# A nanobody against the regulator of nucleoside diphosphate kinase

The target is the regulator of nucleoside diphosphate kinase from Cyclobacteriaceae, and the binder is a nanobody (VHH).

Target sequence: MQEPIMVTTSIYDFIKDRIRRKRVTPAEEQLLTAELQTAKQVVSRELPENVVKVGSRVSIKDHTLGIEKEYHFVGMGKSKPSKGRYAIDSSIALATLGRKEGNVIDWTFDDSMRKIEILSVKNTV

Starting design: QVQLAESGGGLVQPGGSLRLSCSASGGTSGLYIMGWYRQAPGKQRELVASIFFRSAGLTNYADSVKGRFTISRDNVEKRVYLEMNNLKPEDTAVYYCNALVNGVVYWGQGTQVTVSS

In silico complex, binder last:
């Protein structure tokens, strides 16, 4: 059972808009639509330090593939995967924004279901 | 190849009820979610309801149908139902069953629901 995501209203609206504009895969649409139904919308100062947000450095374990990787989530148009920077519209960002450190989720990637875990969330003030 | 078979649509008067059914067959190992979407003429397809095929069976509903529609499942038969009560003219649409299986979404052919006097 996946916990509700916690996001700012701007991120909530961003995800909703990507679904409406068909800028996500059909599988992502189904999963994200379900997440938005239970999402907790908060103001930025109410986001806990252990929740993935724009600017977070997040260590993620893919249990299905046996891979562990760090991601630095950045705003739209600032993606540079060679430097570990992933925009908030990337598949991994859509899967993890608003989730807490320690969460384990099932998510869709490359037409397959994978089990991923958020190992740590680091936010710089 | 996953195949979805829908039934139960039709013509009903406002305030009436219908029950839609959808079964999944052909490679349903890895079935994760089944649900119902609808599309009215000139509108985008929208979620109506969905249900997880995991132990918890978590459900999701569009705001426009909460309290009127109920989704349920049969895990053994890989079947989903949508009970639609207190139907309104704005519920008129083609209703599509879908299923997320191993990260891929499959769609049924759709069934027409018409709410009219």
């Amino acid at each position: 059972m996946q916990e509700p995501i916690m996001v700012t209203t701007s991120i909530y609206d961003f995800i909703k808009d990507r679904i409406r504009r068909k800028r996500v895969t059909p599988a992502e649409e189904q999963l994200l639509t379900a997440e938005l139904q239970t999402a907790k919308q908060v103001v930025s100062r109410e986001l806990p330090e252990n929740v993935v947000k724009v600017g977070s450095r997040v260590s993620i374990k893919d249990h299905t593939l046996g891979i562990e990787k760090e991601y630095h989530f950045v705003g739209m148009g600032k993606s540079k995967p060679s430097k570990g920077r992933y925009a908030i519209d990337s598949s991994i960002a859509l899967a993890t924004l608003g989730r807490k450190e320690g969460n384990v989720i099932d998510w869709t990637f490359d037409d397959s279901m994978r089990k991923i875990e958020i190992l740590s969330v680091k936010n710089t003030v | 190849q996953v195949q979805l078979a829908e039934s139960g649509g039709g013509l009903v008067q406002p305030g009436g009820s219908l029950r839609l059914s959808c079964s999944a067959s052909g490679g349903t190992s890895g079935l994760y979610i089944m649900g119902w979407y609808r599309q009215a003429p000139g509108k985008q397809r929208e979620l109506v309801a969905s249900i997880f095929f995991r132990s918890a069976g978590l459900t999701n509903y569009a705001d426009s149908v909460k309290g009127r529609f109920t989704i349920s499942r049969d895990n053994v038969e890989k079947r989903v139902y949508l009970e639609m009560n207190n139907l309104k003219p704005e519920d008129t649409a083609v209703y599509y069953c879908n299923a997320l299986v191993n990260g891929v979404v499959y769609w049924g052919q759709g069934t027409q629901v018409t709410v009219s006097s």

All structures here, and all verdicts on whether binding rises, falls or holds, are computed rather than measured. Residues are numbered sequentially along each chain, not by an antibody scheme.

The starting design spans two regions of the target. On a helical stretch, binder I33 and N98 meet target Q30, V105 rests on target P26 and A27, and L100 lies against target A27 and L31. The framework follows this stretch to target T33, A34 and Q37. On the neighbouring strands and loop, binder Y32, R54, G103 and V104 engage the segment from target D106 to M113.

## I33H and G35N

Mutating CDR1 with I33H and G35N greatly reduces predicted binding. In the starting design, I33 presses against target Q30 and G35 only grazes it, while the variant cannot be placed reliably. A polar ring and a new amide side chain may crowd Q30, although either mutation could be responsible.

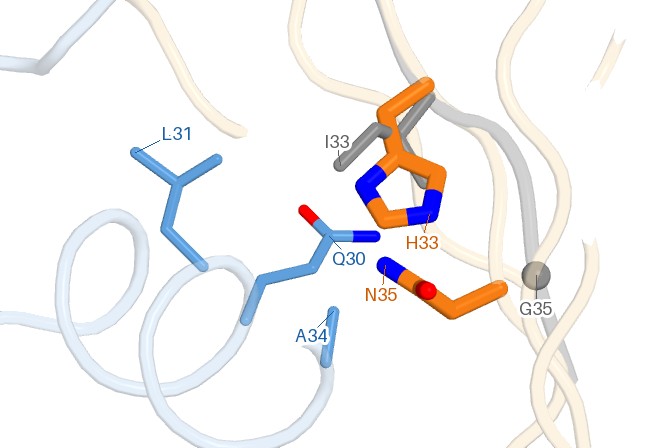
I33H and G35N laid onto the earlier pose, with old side chains in gray, new ones in orange and target Q30, L31 and A34 in blue. Only one of the repeated predictions is pictured each time, with dashes for its possible hydrogen bonds; only those that persist from model to model count as bonds in the text.

## Y32H and R54K

With Y32H in CDR1 and R54K in CDR2, predicted affinity is much lower. Y32 lies against target L31, D106 and M113, and R54 forms a salt bridge with D106. The variant has no dependable pose. Histidine offers less packing surface than tyrosine, and lysine keeps the charge without arginine's broad hydrogen-bonding edge, so both mutations may be less conservative than they look.

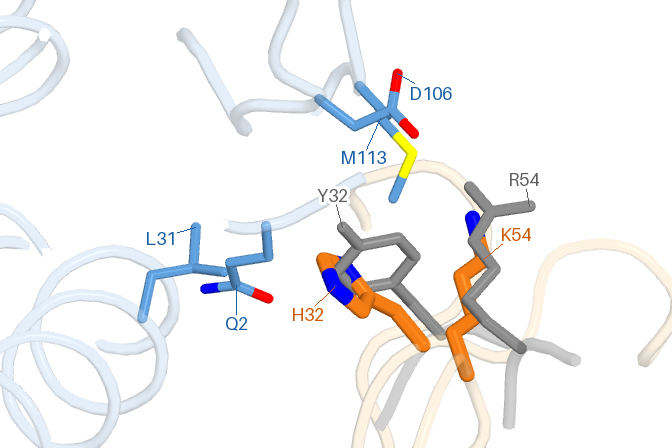
Y32H and R54K with target Q2, L31, D106 and M113.

## I33S and V105D

The variant carrying I33S in CDR1 and V105D in CDR3 has sharply reduced predicted binding. Its placement is uncertain, but the old contacts suggest causes. Serine offers target Q30 little of isoleucine's surface, and aspartate brings a charge to the nonpolar target P26 and A27, which valine covers.

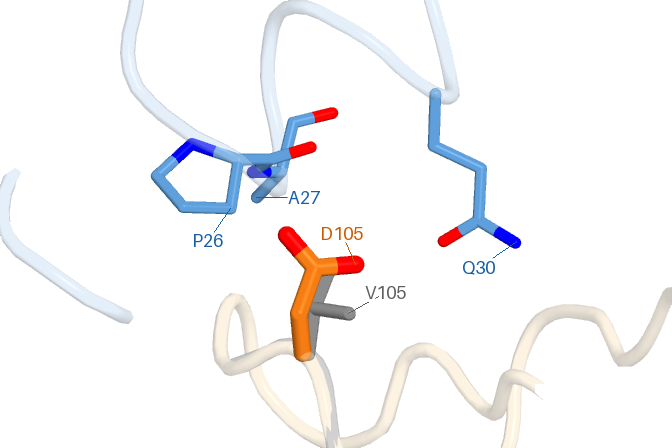
V105D laid onto the earlier pose beside target P26, A27 and Q30.

## N102H

N102H, alone in CDR3, lowers predicted affinity. The asparagine only brushes target D111, S112 and M113, yet the histidine variant settles into no clear binding mode. Such light contacts do not explain the loss.

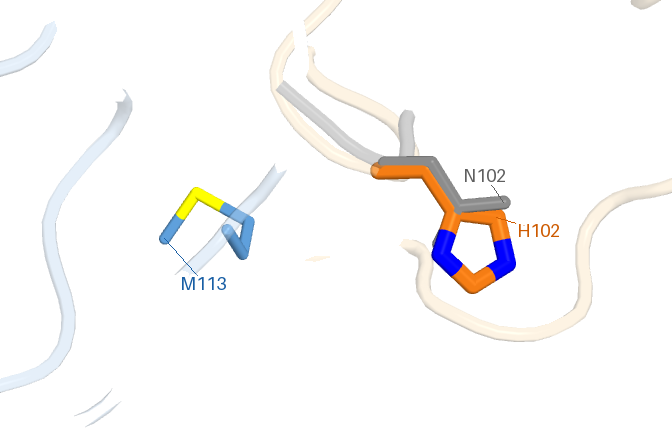
N102H beside target M113.

## R54Y

Predicted binding is reduced by R54Y in CDR2. A neutral tyrosine cannot reproduce arginine's salt bridge with target D106, and the modelled complex becomes uncertain. Loss of the charge pair is a plausible cause, as is a poor fit for the rigid ring.

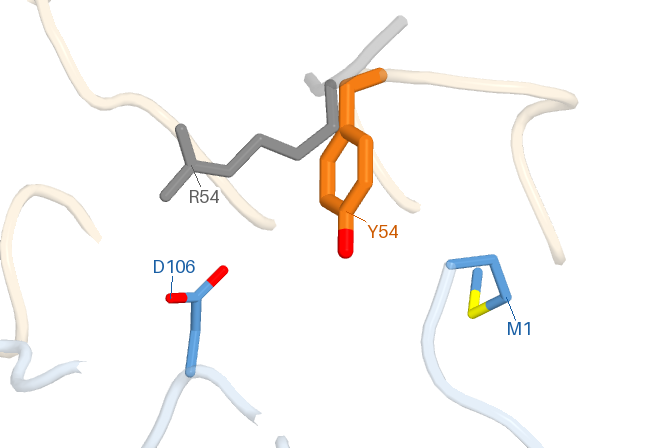
R54Y with target M1 and D106.

## L100E and G103R

Together, the CDR3 mutations L100E and G103R give far lower predicted affinity. L100 makes nonpolar contact with target A27 and L31, and the G103 backbone hydrogen-bonds to target T108. No reliable arrangement emerges for the variant. Glutamate may be costly to bury, and arginine may disturb a loop shape that glycine allows.

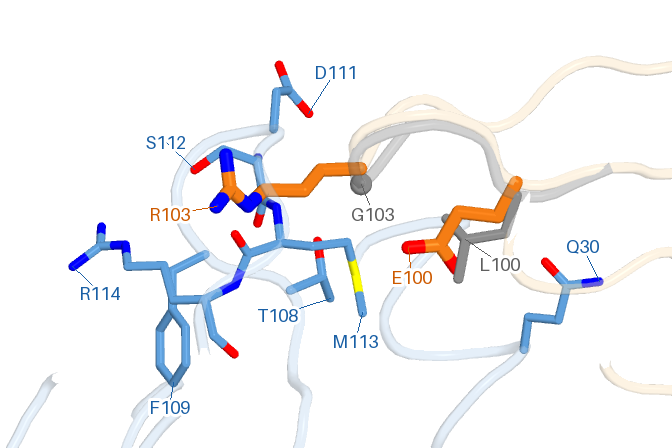
L100E and G103R laid onto the earlier pose among target Q30, T108, F109, D111, S112, M113 and R114.

## N98Y and A99Y

N98Y and A99Y, at the start of CDR3, severely reduce predicted binding. N98 hydrogen-bonds to target Q30, which A99 scarcely reaches. The variant lacks a well-defined pose, perhaps because the large rings displace that bond and overfill the space around it.

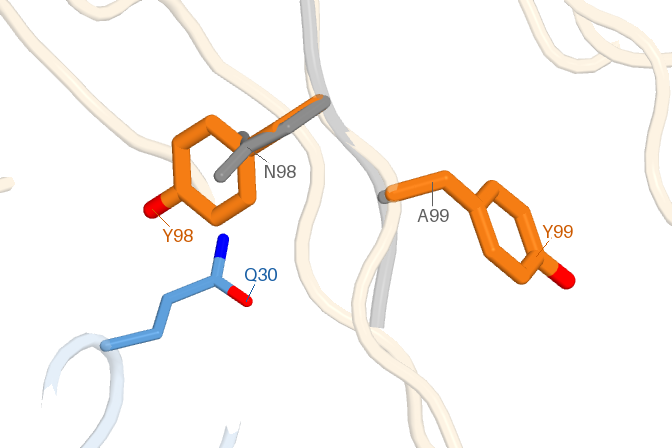
N98Y and A99Y laid onto the earlier pose at target Q30.

## N102R

With N102R in CDR3, predicted binding is essentially unchanged. Arginine skims target D111, S112 and M113 just as asparagine does. Elsewhere, the backbone of binder R45 gains a hydrogen bond to target K22, without evident benefit. The starting design remains the running best.

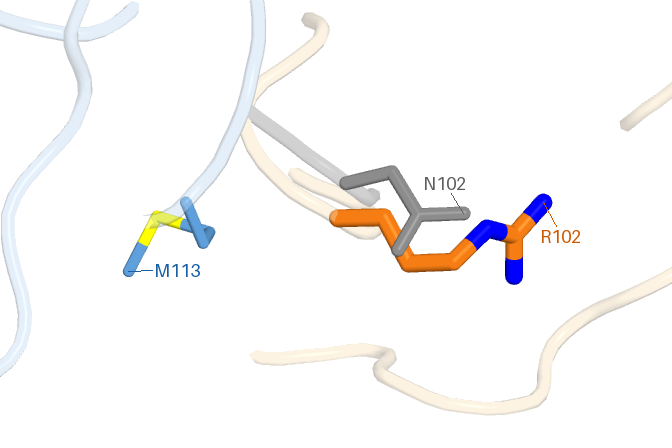
N102R beside target M113.

## S50I and L58Q

The CDR2 pair S50I and L58Q improves predicted binding, and this variant becomes the running best. Neither original residue has a persistent contact with the target. Now I50 rests against target Q30, while Q58 lightly meets target A34 and T38. Framework Y37 also comes to lie on target E29 and Q30, hydrogen-bonding to E29.

Glutamine has a hydrocarbon stem beneath its polar tip, which makes isoleucine a reasonable neighbour for Q30. Closer packing there may account for the gain, but the two mutations are not tested separately.

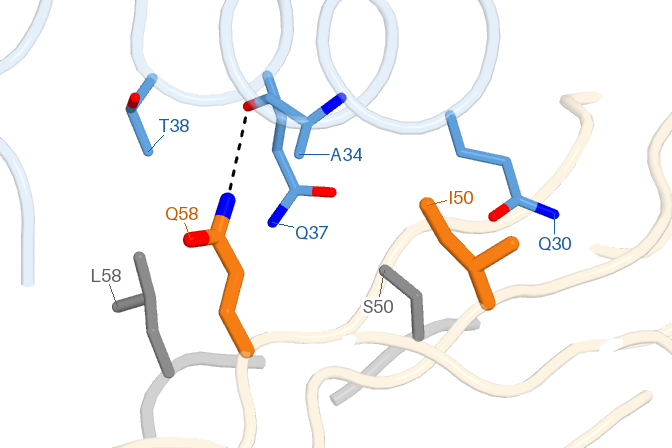
S50I and L58Q with target Q30, A34, Q37 and T38.

## N102R on the S50I and L58Q background

Added to the new running best, N102R gives higher predicted affinity and is carried forward. In this background N102 has a backbone-to-backbone hydrogen bond with target M113, whereas R102 only grazes target D111, S112 and M113.

The gains appear elsewhere: binder R54 recovers its salt bridge with target D106, and binder Q58 settles against target M1. The benefit therefore seems indirect. A mutation that is neutral in one background can help in another.

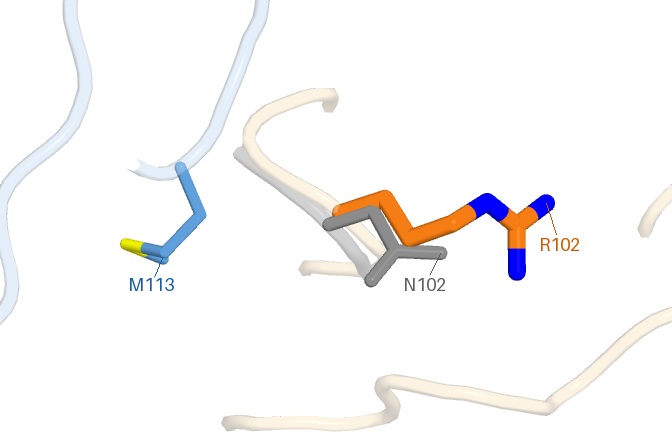
N102R with target M113.

## Q58R and V105T

Predicted affinity is much lower with Q58R in CDR2 and V105T in CDR3. In the running best, Q58 contacts target M1 and hydrogen-bonds to the backbone of target A34, while V105 covers target P26 and A27. The variant cannot be positioned with confidence. Arginine may be too long to keep the backbone bond, and threonine, though shaped like valine, puts a hydroxyl on a nonpolar patch.

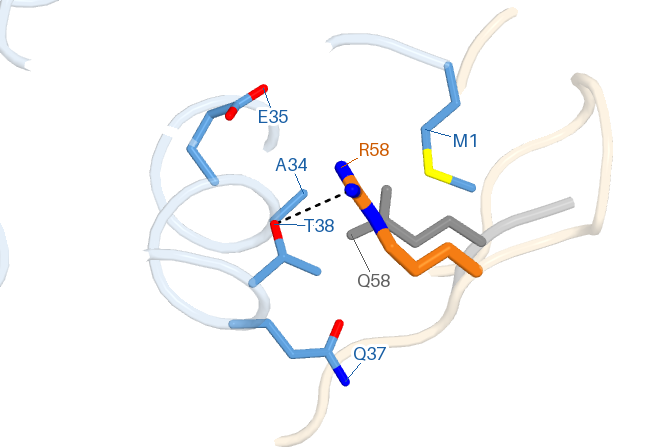
Q58R with target M1, A34, E35, Q37 and T38.

## R102P and V104N

Introducing R102P and V104N into CDR3 greatly reduces predicted binding. R102 has only glancing contacts, and V104 leans on target D111. The variant's pose is unresolved. Proline may force an unsuitable bend in the loop, or asparagine may be a poor substitute for valine against D111.

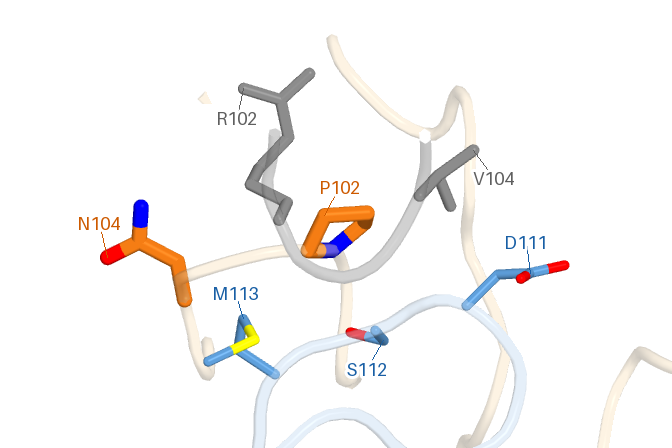
R102P and V104N with target D111, S112 and M113.

## I50V and L100I

I50V in CDR2 and L100I in CDR3 leave predicted affinity far lower. I50 abuts target Q30, and L100 fits against target A27, L31 and M113. The variant finds no convincing fit. Valine is one carbon smaller than isoleucine, and isoleucine branches nearer the backbone than leucine. Since both sites remain hydrophobic, reach or shape probably matters in at least one.

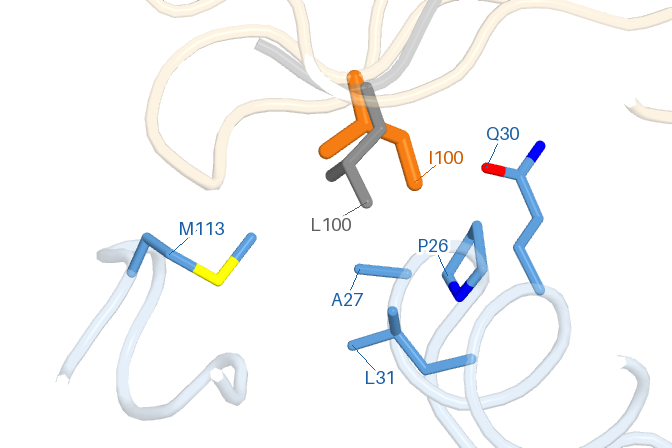
L100I laid onto the earlier pose among target P26, A27, Q30, L31 and M113.

## V105Y

On its own, V105Y in CDR3 sharply reduces predicted binding. Valine sits against target P26 and A27, whereas the tyrosine variant has no trustworthy placement. These compact target residues probably hold the binder close to the helix, leaving little room for an aromatic ring.

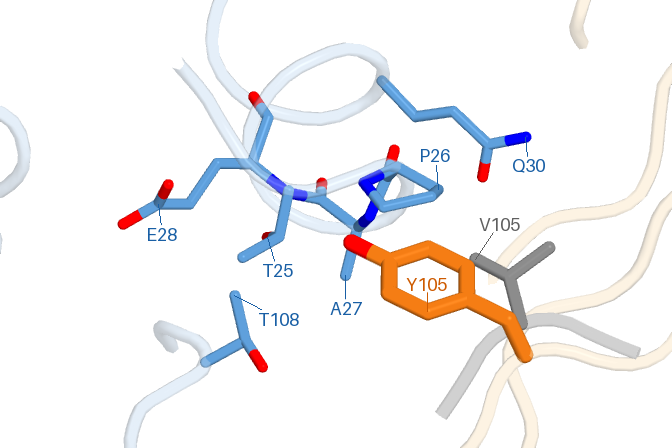
V105Y laid onto the earlier pose among target T25, P26, A27, E28, Q30 and T108.

## I33V and V104I

Combining I33V in CDR1 with V104I in CDR3 gives much lower predicted affinity. I33 contacts target Q30 and V104 contacts target D111, but the variant's contacts cannot be assigned. Trimming position 33 may loosen the packing around Q30, though the added bulk at 104 could also contribute.

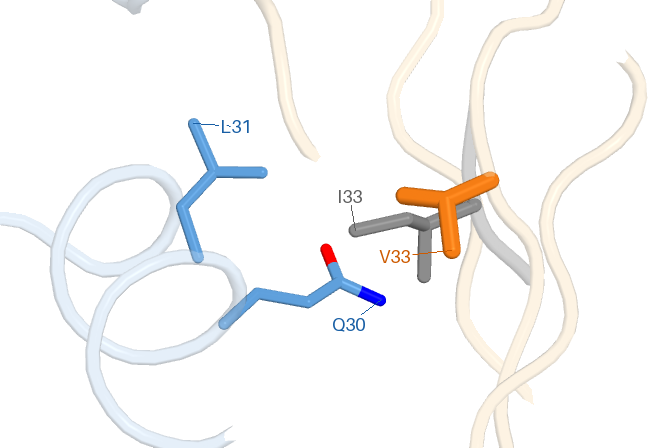
I33V with target Q30 and L31.

## G35S and V104K

With G35S in CDR1 and V104K in CDR3, predicted binding is greatly improved, and both mutations join the running best. G35 has no consistent contact in the preceding design, while S35 just reaches target Q30. K104 keeps valine's packing against target D111. In the framework, Y37 gains a hydrogen bond to target Q30 and L47 gains packing against target E29 and T33. Binder L100 loses its contact with target A27.

Lysine's positive charge plausibly suits the acidic D111, although no salt bridge is modelled. Serine may be small enough to adjust the fit around Q30 without crowding it. Neither mutation can take the credit alone.

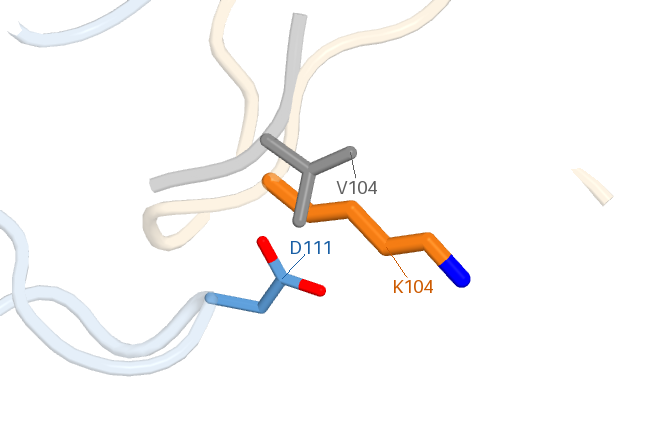
V104K beside target D111.

## The design with G35S, S50I, L58Q, N102R and V104K

The best design overall carries these five mutations. Its predicted affinity is far higher than that of the starting design, and its interface is modelled with confidence.

Final design: QVQLAESGGGLVQPGGSLRLSCSASGGTSGLYIMSWYRQAPGKQRELVAIIFFRSAGQTNYADSVKGRFTISRDNVEKRVYLEMNNLKPEDTAVYYCNALVRGKVYWGQGTQVTVSS

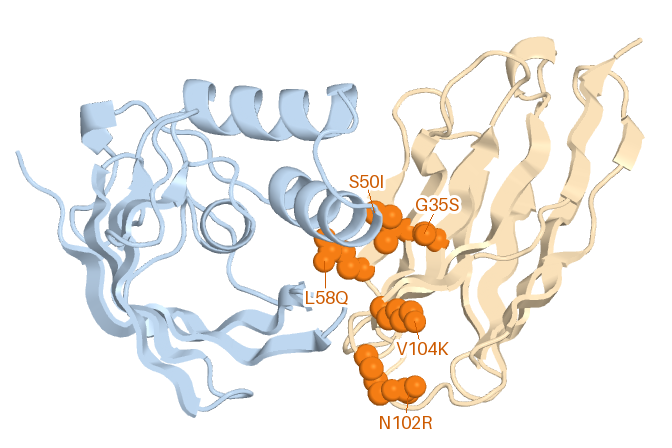
The final complex, with the target in pale blue, the binder in pale orange and the side chains that differ from the start as orange spheres.

## What this target wants from a binder

The predictions favor a binder that surrounds target Q30, with aliphatic packing from I33 and I50 and hydrogen bonds from Y37 and N98. Along the same helical stretch, binder L47 and F52 cover target T33 and A34, while Q58, N60 and the T59 backbone supply polar partners for target Q37. Target P26 and A27 suit a compact, nonpolar valine at binder position 105.

On the strand side, the favored design sets aromatic Y32 and aliphatic L100 against target M113, the G103 backbone against target T108, and lysine at 104 against target D111. Arginine is preferred to tyrosine at binder position 54, although its salt bridge is not among the final contacts. Arginine at 102 helps only after the CDR2 mutations.

The clearest things to avoid are V105Y, R54Y and N102H, each of which reduces predicted binding alone. Paired mutations also argue, less decisively, against shortening I33 or I50, reshaping or charging L100, making position 105 polar, and placing large rings at 98 and 99. In both successful pairs, the new contacts include positions that had been idle, which suggests building on those while preserving the side chains that already fit.